Design review of a minibinder against a Helicobacter bilis zinc finger protein

The starting design is a helical minibinder of 70 residues that rests its first and third helices against strands and loops of a CHC2-type zinc finger domain-containing protein from Helicobacter bilis. All structures and outcomes here are computed predictions, not measurements.

Target sequence, possibly one domain of the protein: MIPKERIQEVKDKDLVNVCERLGIELQKNGRNYVAICPFHIENKASFTINTQKNLWYCFGCGEGGDTIKLYMKMKNVNFVKAIDELSTLA

Starting binder: GKKKISKDVLKKAIKKIKALAEDAGVDTDKVEEAFKMVESSDDEETYEKVEDILFDILEKIEKKKKKKKS

The predicted pose of the binder on its target:
Amino acid sequence: MIPKERIQEVKDKDLVNVCERLGIELQKNGRNYVAICPFHIENKASFTINTQKNLWYCFGCGEGGDTIKLYMKMKNVNFVKAIDELSTLA
Amino acid sequence: GKKKISKDVLKKAIKKIKALAEDAGVDTDKVEEAFKMVESSDDEETYEKVEDILFDILEKIEKKKKKKKS
Repeated sequence: MIPKERIQEVKDKDLVNVCERLGIELQKNGRNYVAICPFHIENKASFTINTQKNLWYCFGCGEGGDTIKLYMKMKNVNFVKAIDELSTLA
Repeated sequence: GKKKISKDVLKKAIKKIKALAEDAGVDTDKVEEAFKMVESSDDEETYEKVEDILFDILEKIEKKKKKKKS
């Protein structure tokens, strides 16, 4: 059972910072950041972070979400474990 | 090309997001608007606006998932 406040605090963690800690190489593209998507094979950067909304979406493979979903997919962990690990990530 | 995302890739993404919005019960009028914008212009400012619209729709979809629709 995870308090709503803790879930929101984790969602608000900056995606750019979390991606960097997860080893995703970001490049600034205007107001946003882009990268080679870690979830499908490509040689073009189609993974995009919207910094104002703190959301990501890959226009190449169609995966996307918030900070929690990114962590779940990158570490292959469930929602509860992602919250716990993101909370200690800082 | 000069753009990271080709027009074809962006149009396919818009169609996929439209389907996600329909499934989530999110209004698709803005998605249709974004598609027309991509068809009518190739400039970078338009593509940035389209991406902003798409992320706004994606945000609404995420919020609907939490409410389990009704």

Residues belong to the binder unless marked as the target's. On helix 3, F55 lies across a broad patch formed by target T48, N50, K53, L55, W56, Y57 and F59, while D56 and E59 form salt bridges with target K53. Nearby, I17 and L58 meet target Y57, and I5, L10, A13 and E51 gather around target F59.

Trial 1 makes L10W, F55Q and L58F, replacing side chains that touch target F59, the broad patch and target Y57, respectively. The variant comes out far behind in the prediction, with no reliable placement on the target. Losing the central aromatic ring is a plausible cause, though the two bulkier residues could also interfere.

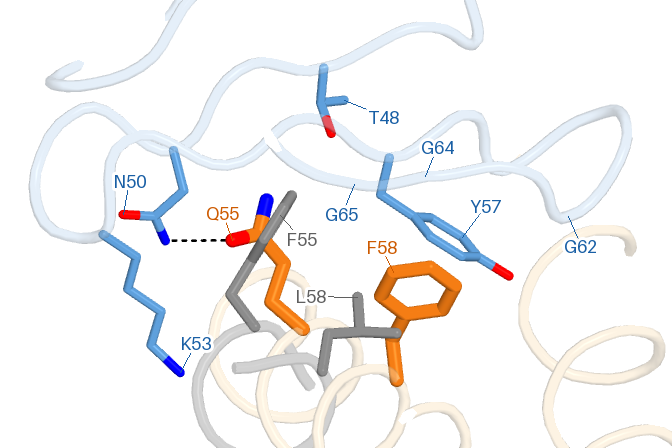
F55Q and L58F near target N50, K53 and Y57, with old side chains gray, new ones orange and target residues blue. In every panel, a dashed line is a polar contact in that particular model; the text goes by what most predictions agree on, which may be fewer bonds.

Trial 2 combines I17W, beside target Y57, with F55Y on the patch and D56N at a salt bridge to target K53. This is predicted to weaken binding. W17 hydrogen bonds to target Y57, Y55 to target T48 and Y57, and N56 to target K53. The new bonds may not repay the lost charge pairing or the cost of fitting tryptophan.

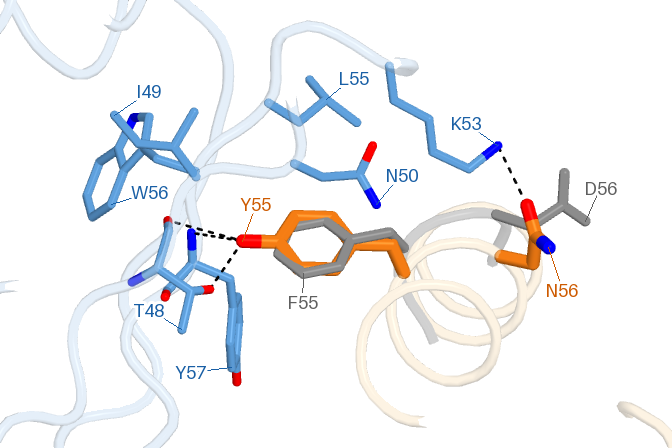
F55Y and D56N with target T48, K53 and Y57.

Trial 3 pairs K16R, which lies against target G62, with S40K on helix 2, which has no lasting contact. The pair is predicted to be helpful and is carried forward. R16 still meets target G62 and K40 stays free of the target, so the contacts do not explain the gain.

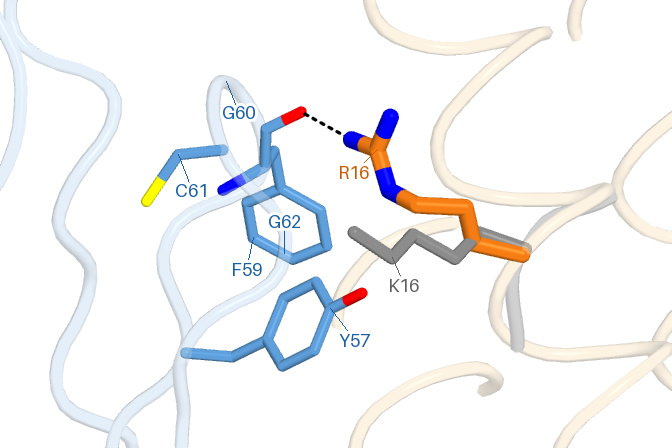
K16R beside target F59, G60, C61 and G62.

In trial 4, K3I changes a loop residue that grazes target K44, and E51D shortens a side chain resting on target F59. The variant is predicted to bind more weakly than the best design so far. I3 reaches target Q27, V34 and A45, and D51 hydrogen bonds to target N32 and N50. However, positions 51 and 55 both leave target F59, which may outweigh those additions.

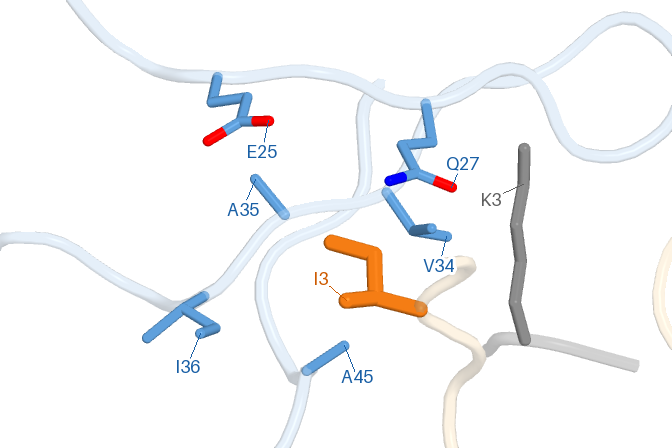
K3I near target Q27, V34 and A45, with the old binder laid onto the new pose.

Trial 5 takes E51D, at the same contact, with K4Y and L10I, whose old residues brush target K44 and F59, respectively. Predicted binding is much weaker. Y4 gains target Q27 and V34, I10 settles against target F59, and D51 again trades that ring for target N32 and N50. The recurring trade casts suspicion on aspartate, without isolating it.

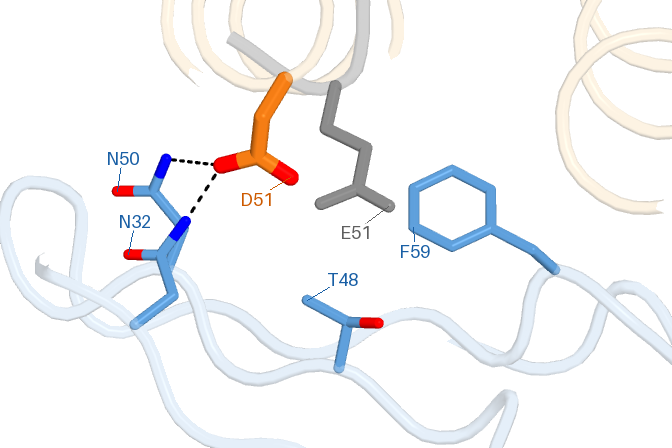
E51D among target N32, N50 and F59.

Trial 6 introduces K4E and V9P, at light contacts with target K44 and with target F59 and G60, plus F55L on the patch. The set is predicted to be very harmful, and no dependable pose emerges. Proline may disrupt helix 1, and leucine lacks the flat face of phenylalanine.

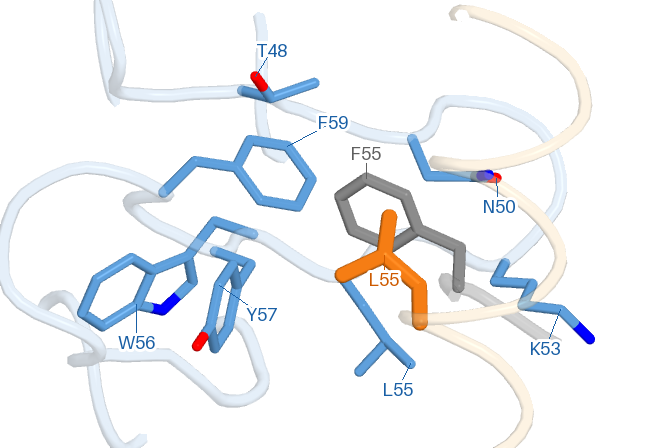
F55L with target N50, W56, Y57 and F59.

Trial 7 makes K4N, near target K44; D52Q, in faint contact with target N32 and N50; and L58Y, against target Y57. It comes out ahead in the prediction, and all three substitutions are kept. Q52 hydrogen bonds to target N50. Y58 retains target Y57 and extends to target G64 and G65, bonding to their backbone. Glycines leave the main chain accessible, which probably suits a long ring tipped with a hydroxyl. K2 and R16 also gain hydrogen bonds, to target N29 and G60 respectively, so the credit may be shared.

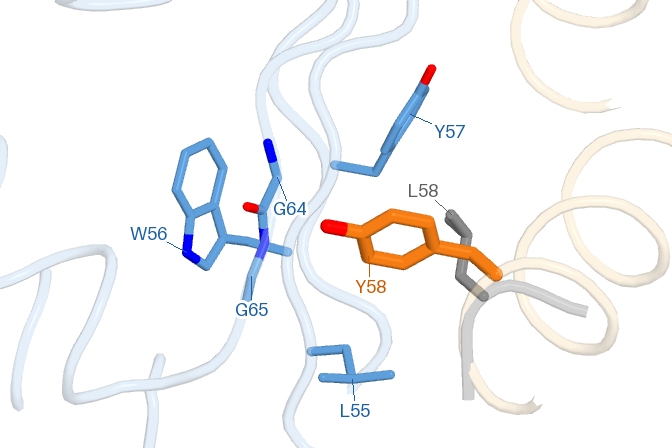
L58Y beside target Y57, G64 and G65.

Trial 8 applies N4S, in a loop that skims target N29, V34, K44 and A45, and F55I on the patch. Together they are predicted to weaken binding. S4 sits much as N4 did, but I55 loses target T48, L55 and W56. A short, branched side chain seems unable to span this surface.

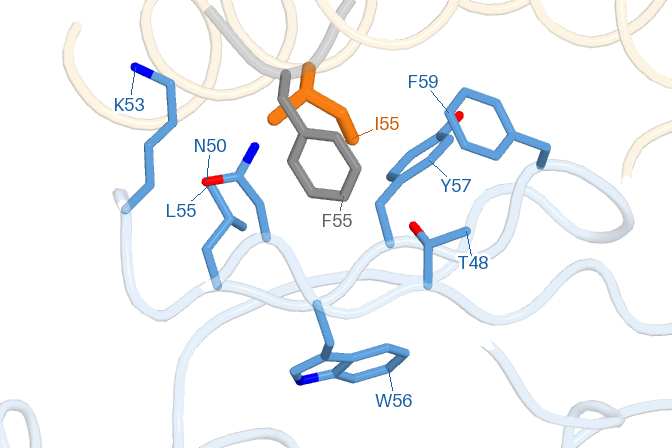
F55I with target T48, L55, W56 and Y57.

Trial 9 brings L54R at target F59, Y58R at target Y57 and the glycines, and E59K at target K53 and L55. The prediction puts it far behind, without a trustworthy pose. Likely reasons are charge introduced against aromatic surfaces and repulsion between K59 and target K53.

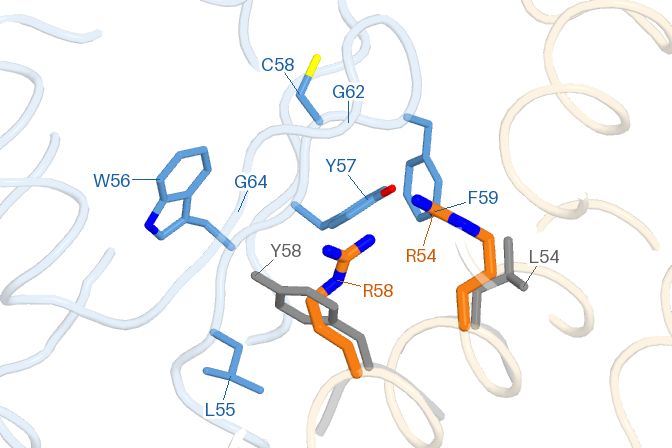
Y58R and L54R near target Y57 and F59, with the variant laid onto the earlier design's pose.

Trial 10 combines N4K in the loosely held loop, R16N at the contact with target F59 through G62, and Y58F at target Y57 and the glycines. The variant is predicted to bind more weakly. N16 exchanges its old contacts for a hydrogen bond to target Y57, while F58 keeps its packing but cannot bond to the glycines. Lost bonds to the target backbone at either position could be responsible.

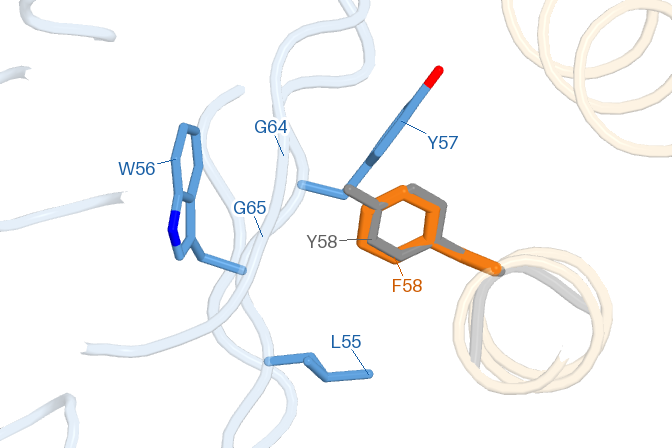
Y58F beside target Y57, G64 and G65.

Trial 11 changes the same two backbone-bonding residues through R16K and Y58S. This is predicted to weaken binding greatly, and the pose shifts. K16 still bonds to target G60, but S58 touches only target Y57. A hydroxyl apparently does little without a ring to carry it to the glycines.

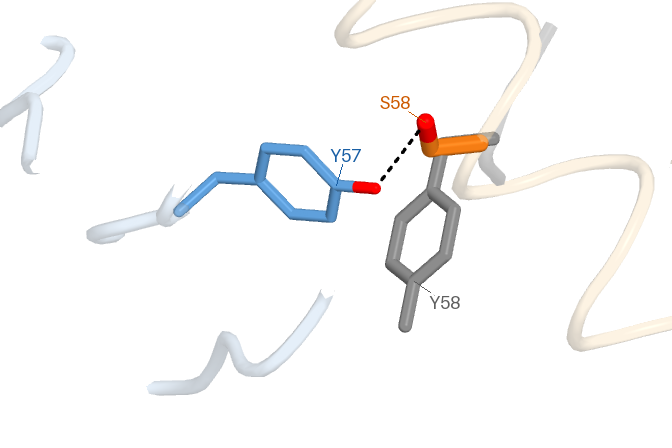
Y58S beside target Y57, with the old binder laid onto the new pose.

In trial 12, N4E alters the light loop contact and E59Q neutralizes a salt-bridge partner of target K53. The pair is predicted to be harmful. E4 rests on target A45, and Q59 keeps its packing with a hydrogen bond in place of the bridge. Charge at 59 probably matters, although K2 and K66 also lose their bonds to target N29 and D66.

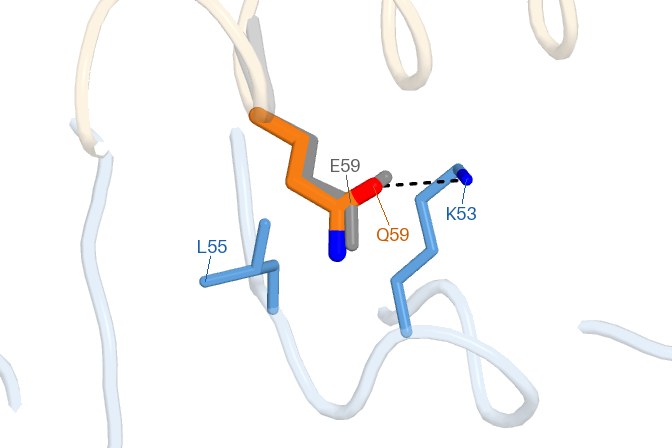
E59Q with target K53 and L55.

Trial 13 makes N4D in that loop, I17L against target Y57 and F55K on the patch. Much weaker binding is predicted, and the binder's position is uncertain. The likeliest problem is a charged, flexible lysine where a ring had covered the surface.

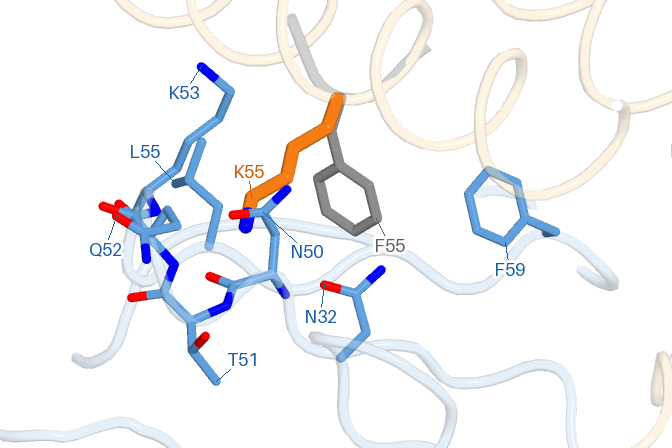
F55K near target N50, K53 and L55, with the variant laid onto the earlier design's pose.

Trial 14 joins E51W, at target F59, to F55R on the patch and Y58L at target Y57 and the glycines. It falls far behind in the prediction and has no credible pose. Removing both aromatic anchors from helix 3 may be enough to explain this, so tryptophan cannot be judged separately.

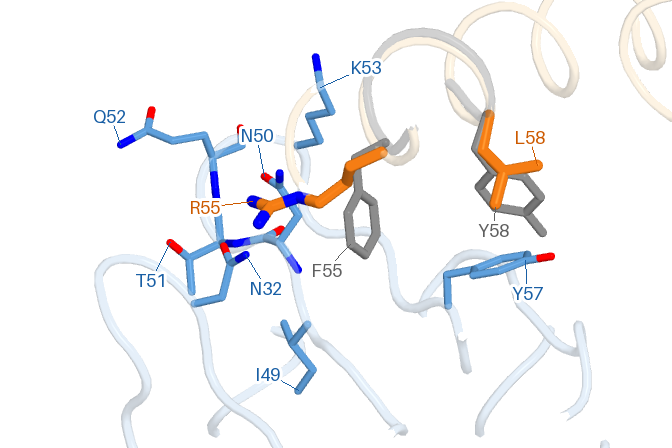
F55R and Y58L near target N50, K53 and Y57, with the variant laid onto the earlier design's pose.

Trial 15 pairs E51D, at target F59, with K66A, removing a lysine that bridges to target D66 but sits near the like charge of target K11. The predicted loss of binding is large. D51 leaves the ring for target N32, A66 makes no lasting contact, and Q52 loses its bond to target N50. Aspartate again looks poorly suited to 51, though the missing bridge may contribute.

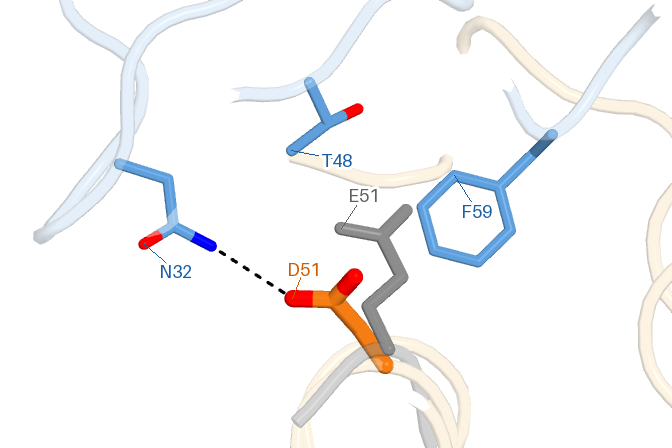
E51D with target N32, T48 and F59.

Trial 16 tries K2S, where the backbone bonds to target N29, along with E51Q at target F59 and F55Y on the patch. The set is predicted to be harmless but brings no gain, and is not kept. S2 loses its bond, Q51 stays on target F59, and Y55 adds hydrogen bonds to target T48 and Y57. Unless opposing effects cancel, position 51 needs no charge and 55 tolerates tyrosine, which points to I17W or D56N as the trouble in trial 2.

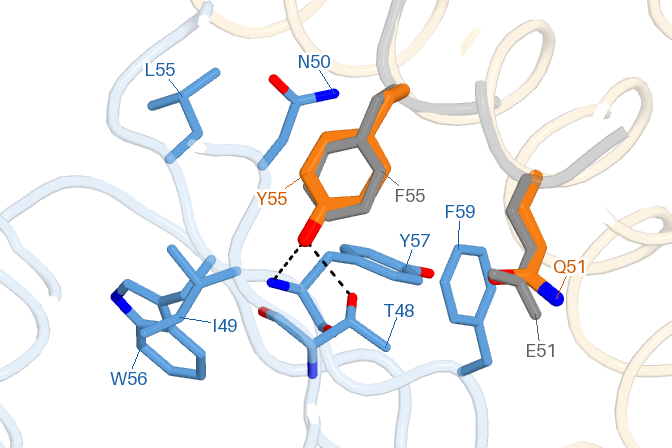
F55Y and E51Q with target T48, Y57 and F59.

Trial 17 makes R16S and Y58F, where both old residues bond to the target backbone, and F55H on the patch. The variant is predicted to bind far more weakly. S16 only grazes target Y57, F58 lacks the glycine bonds, and H55 bonds to target T48 but gives up target K53, L55 and F59. A smaller, polar ring probably covers too little, compounding the other losses.

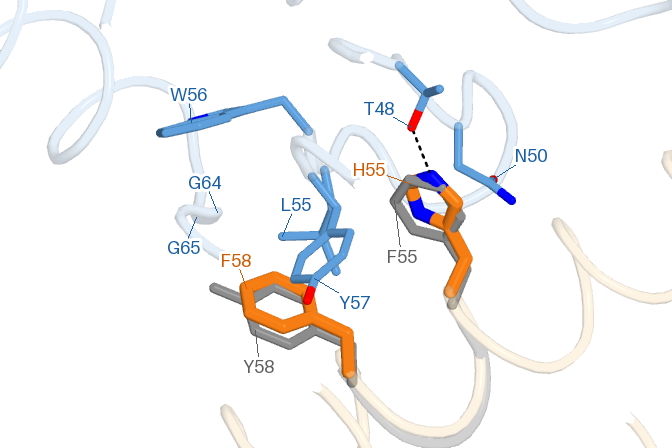
F55H and Y58F with target T48, Y57, G64 and G65.

Trial 18 couples G1Y, at a terminus that brushes target N29 and G30, with Y58F at target Y57 and the glycines. It comes out behind in the prediction. Y1 makes only glancing contact with target Q27 and V34, and F58 packs as before without hydrogen bonding. Other contacts shift too, but every variant carrying Y58F has lost ground, suggesting that the hydroxyl matters.

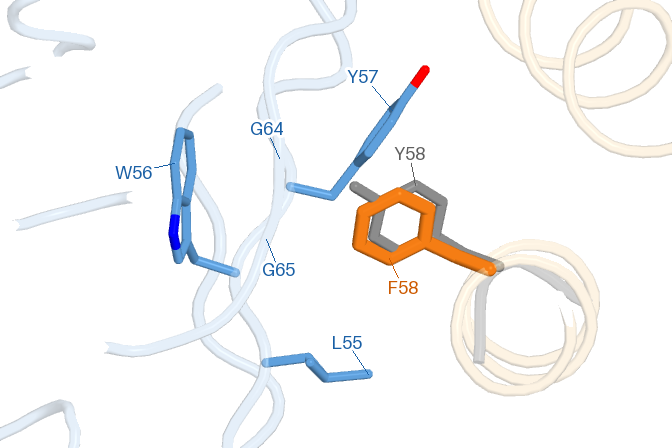
Y58F against target Y57, G64 and G65.

Trial 19 makes E51I, at target F59, and K66E, near target K11 and D66. The pair is predicted to strengthen binding and is kept. I51 stays against target F59, where a nonpolar side chain plausibly suits the ring better than glutamate. E66 forms a salt bridge with target K11 but now faces the like charge of target D66. Either substitution could supply the gain.

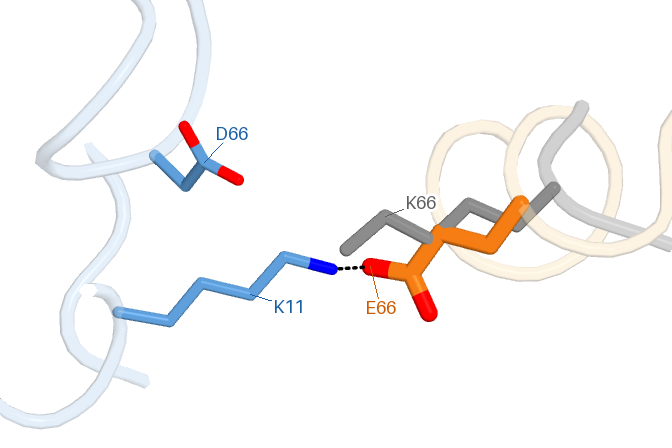
K66E with target K11 and D66.

The best design overall is that of trial 19, carrying K4N, K16R, S40K, E51I, D52Q, L58Y and K66E. It is predicted to bind much more tightly than the start, and its interface is modelled with confidence.

Final binder: GKKNISKDVLKKAIKRIKALAEDAGVDTDKVEEAFKMVEKSDDEETYEKVIQILFDIYEKIEKKKEKKKS

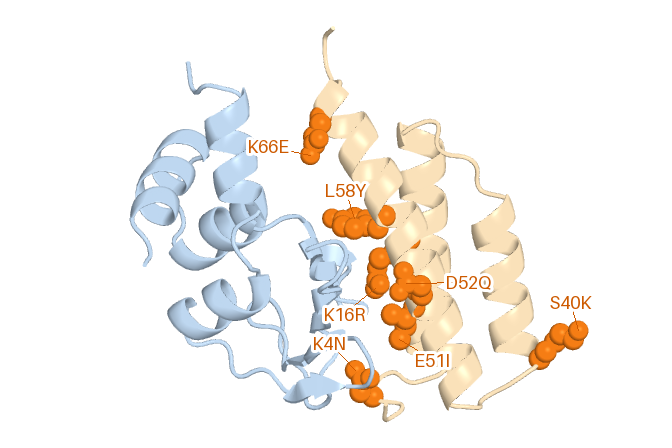
The final complex, with the target pale blue, the binder pale orange and side chains that differ from the start as orange spheres.

The predictions favor an interface built on two aromatic residues of helix 3, although substitutions always came in groups and each preference is an inference. Position 55 wants phenylalanine, or perhaps tyrosine, to span the broad patch. Position 58 wants tyrosine, with its ring on target Y57 and its hydroxyl at the backbone of target G64 and G65. Around them, I5, A13, I51 and L54 give target F59 a nonpolar surround, and I17 covers target Y57.

The favored polar support is arginine at 16 against the target loop from F59 to G62, glutamine at 52 for target N50, and acidic residues at 56 and 59 for target K53. Glutamate at 66 can pair with target K11, though its own benefit is uncertain. The predictions argue against aliphatic, charged or smaller polar residues at 55, losing the ring or hydroxyl at 58, aspartate at 51, short side chains at 16, positive charge at 54 or 59, and proline in helix 1. They also give no reason to trade central contacts for new ones at the binder's N-terminal loop.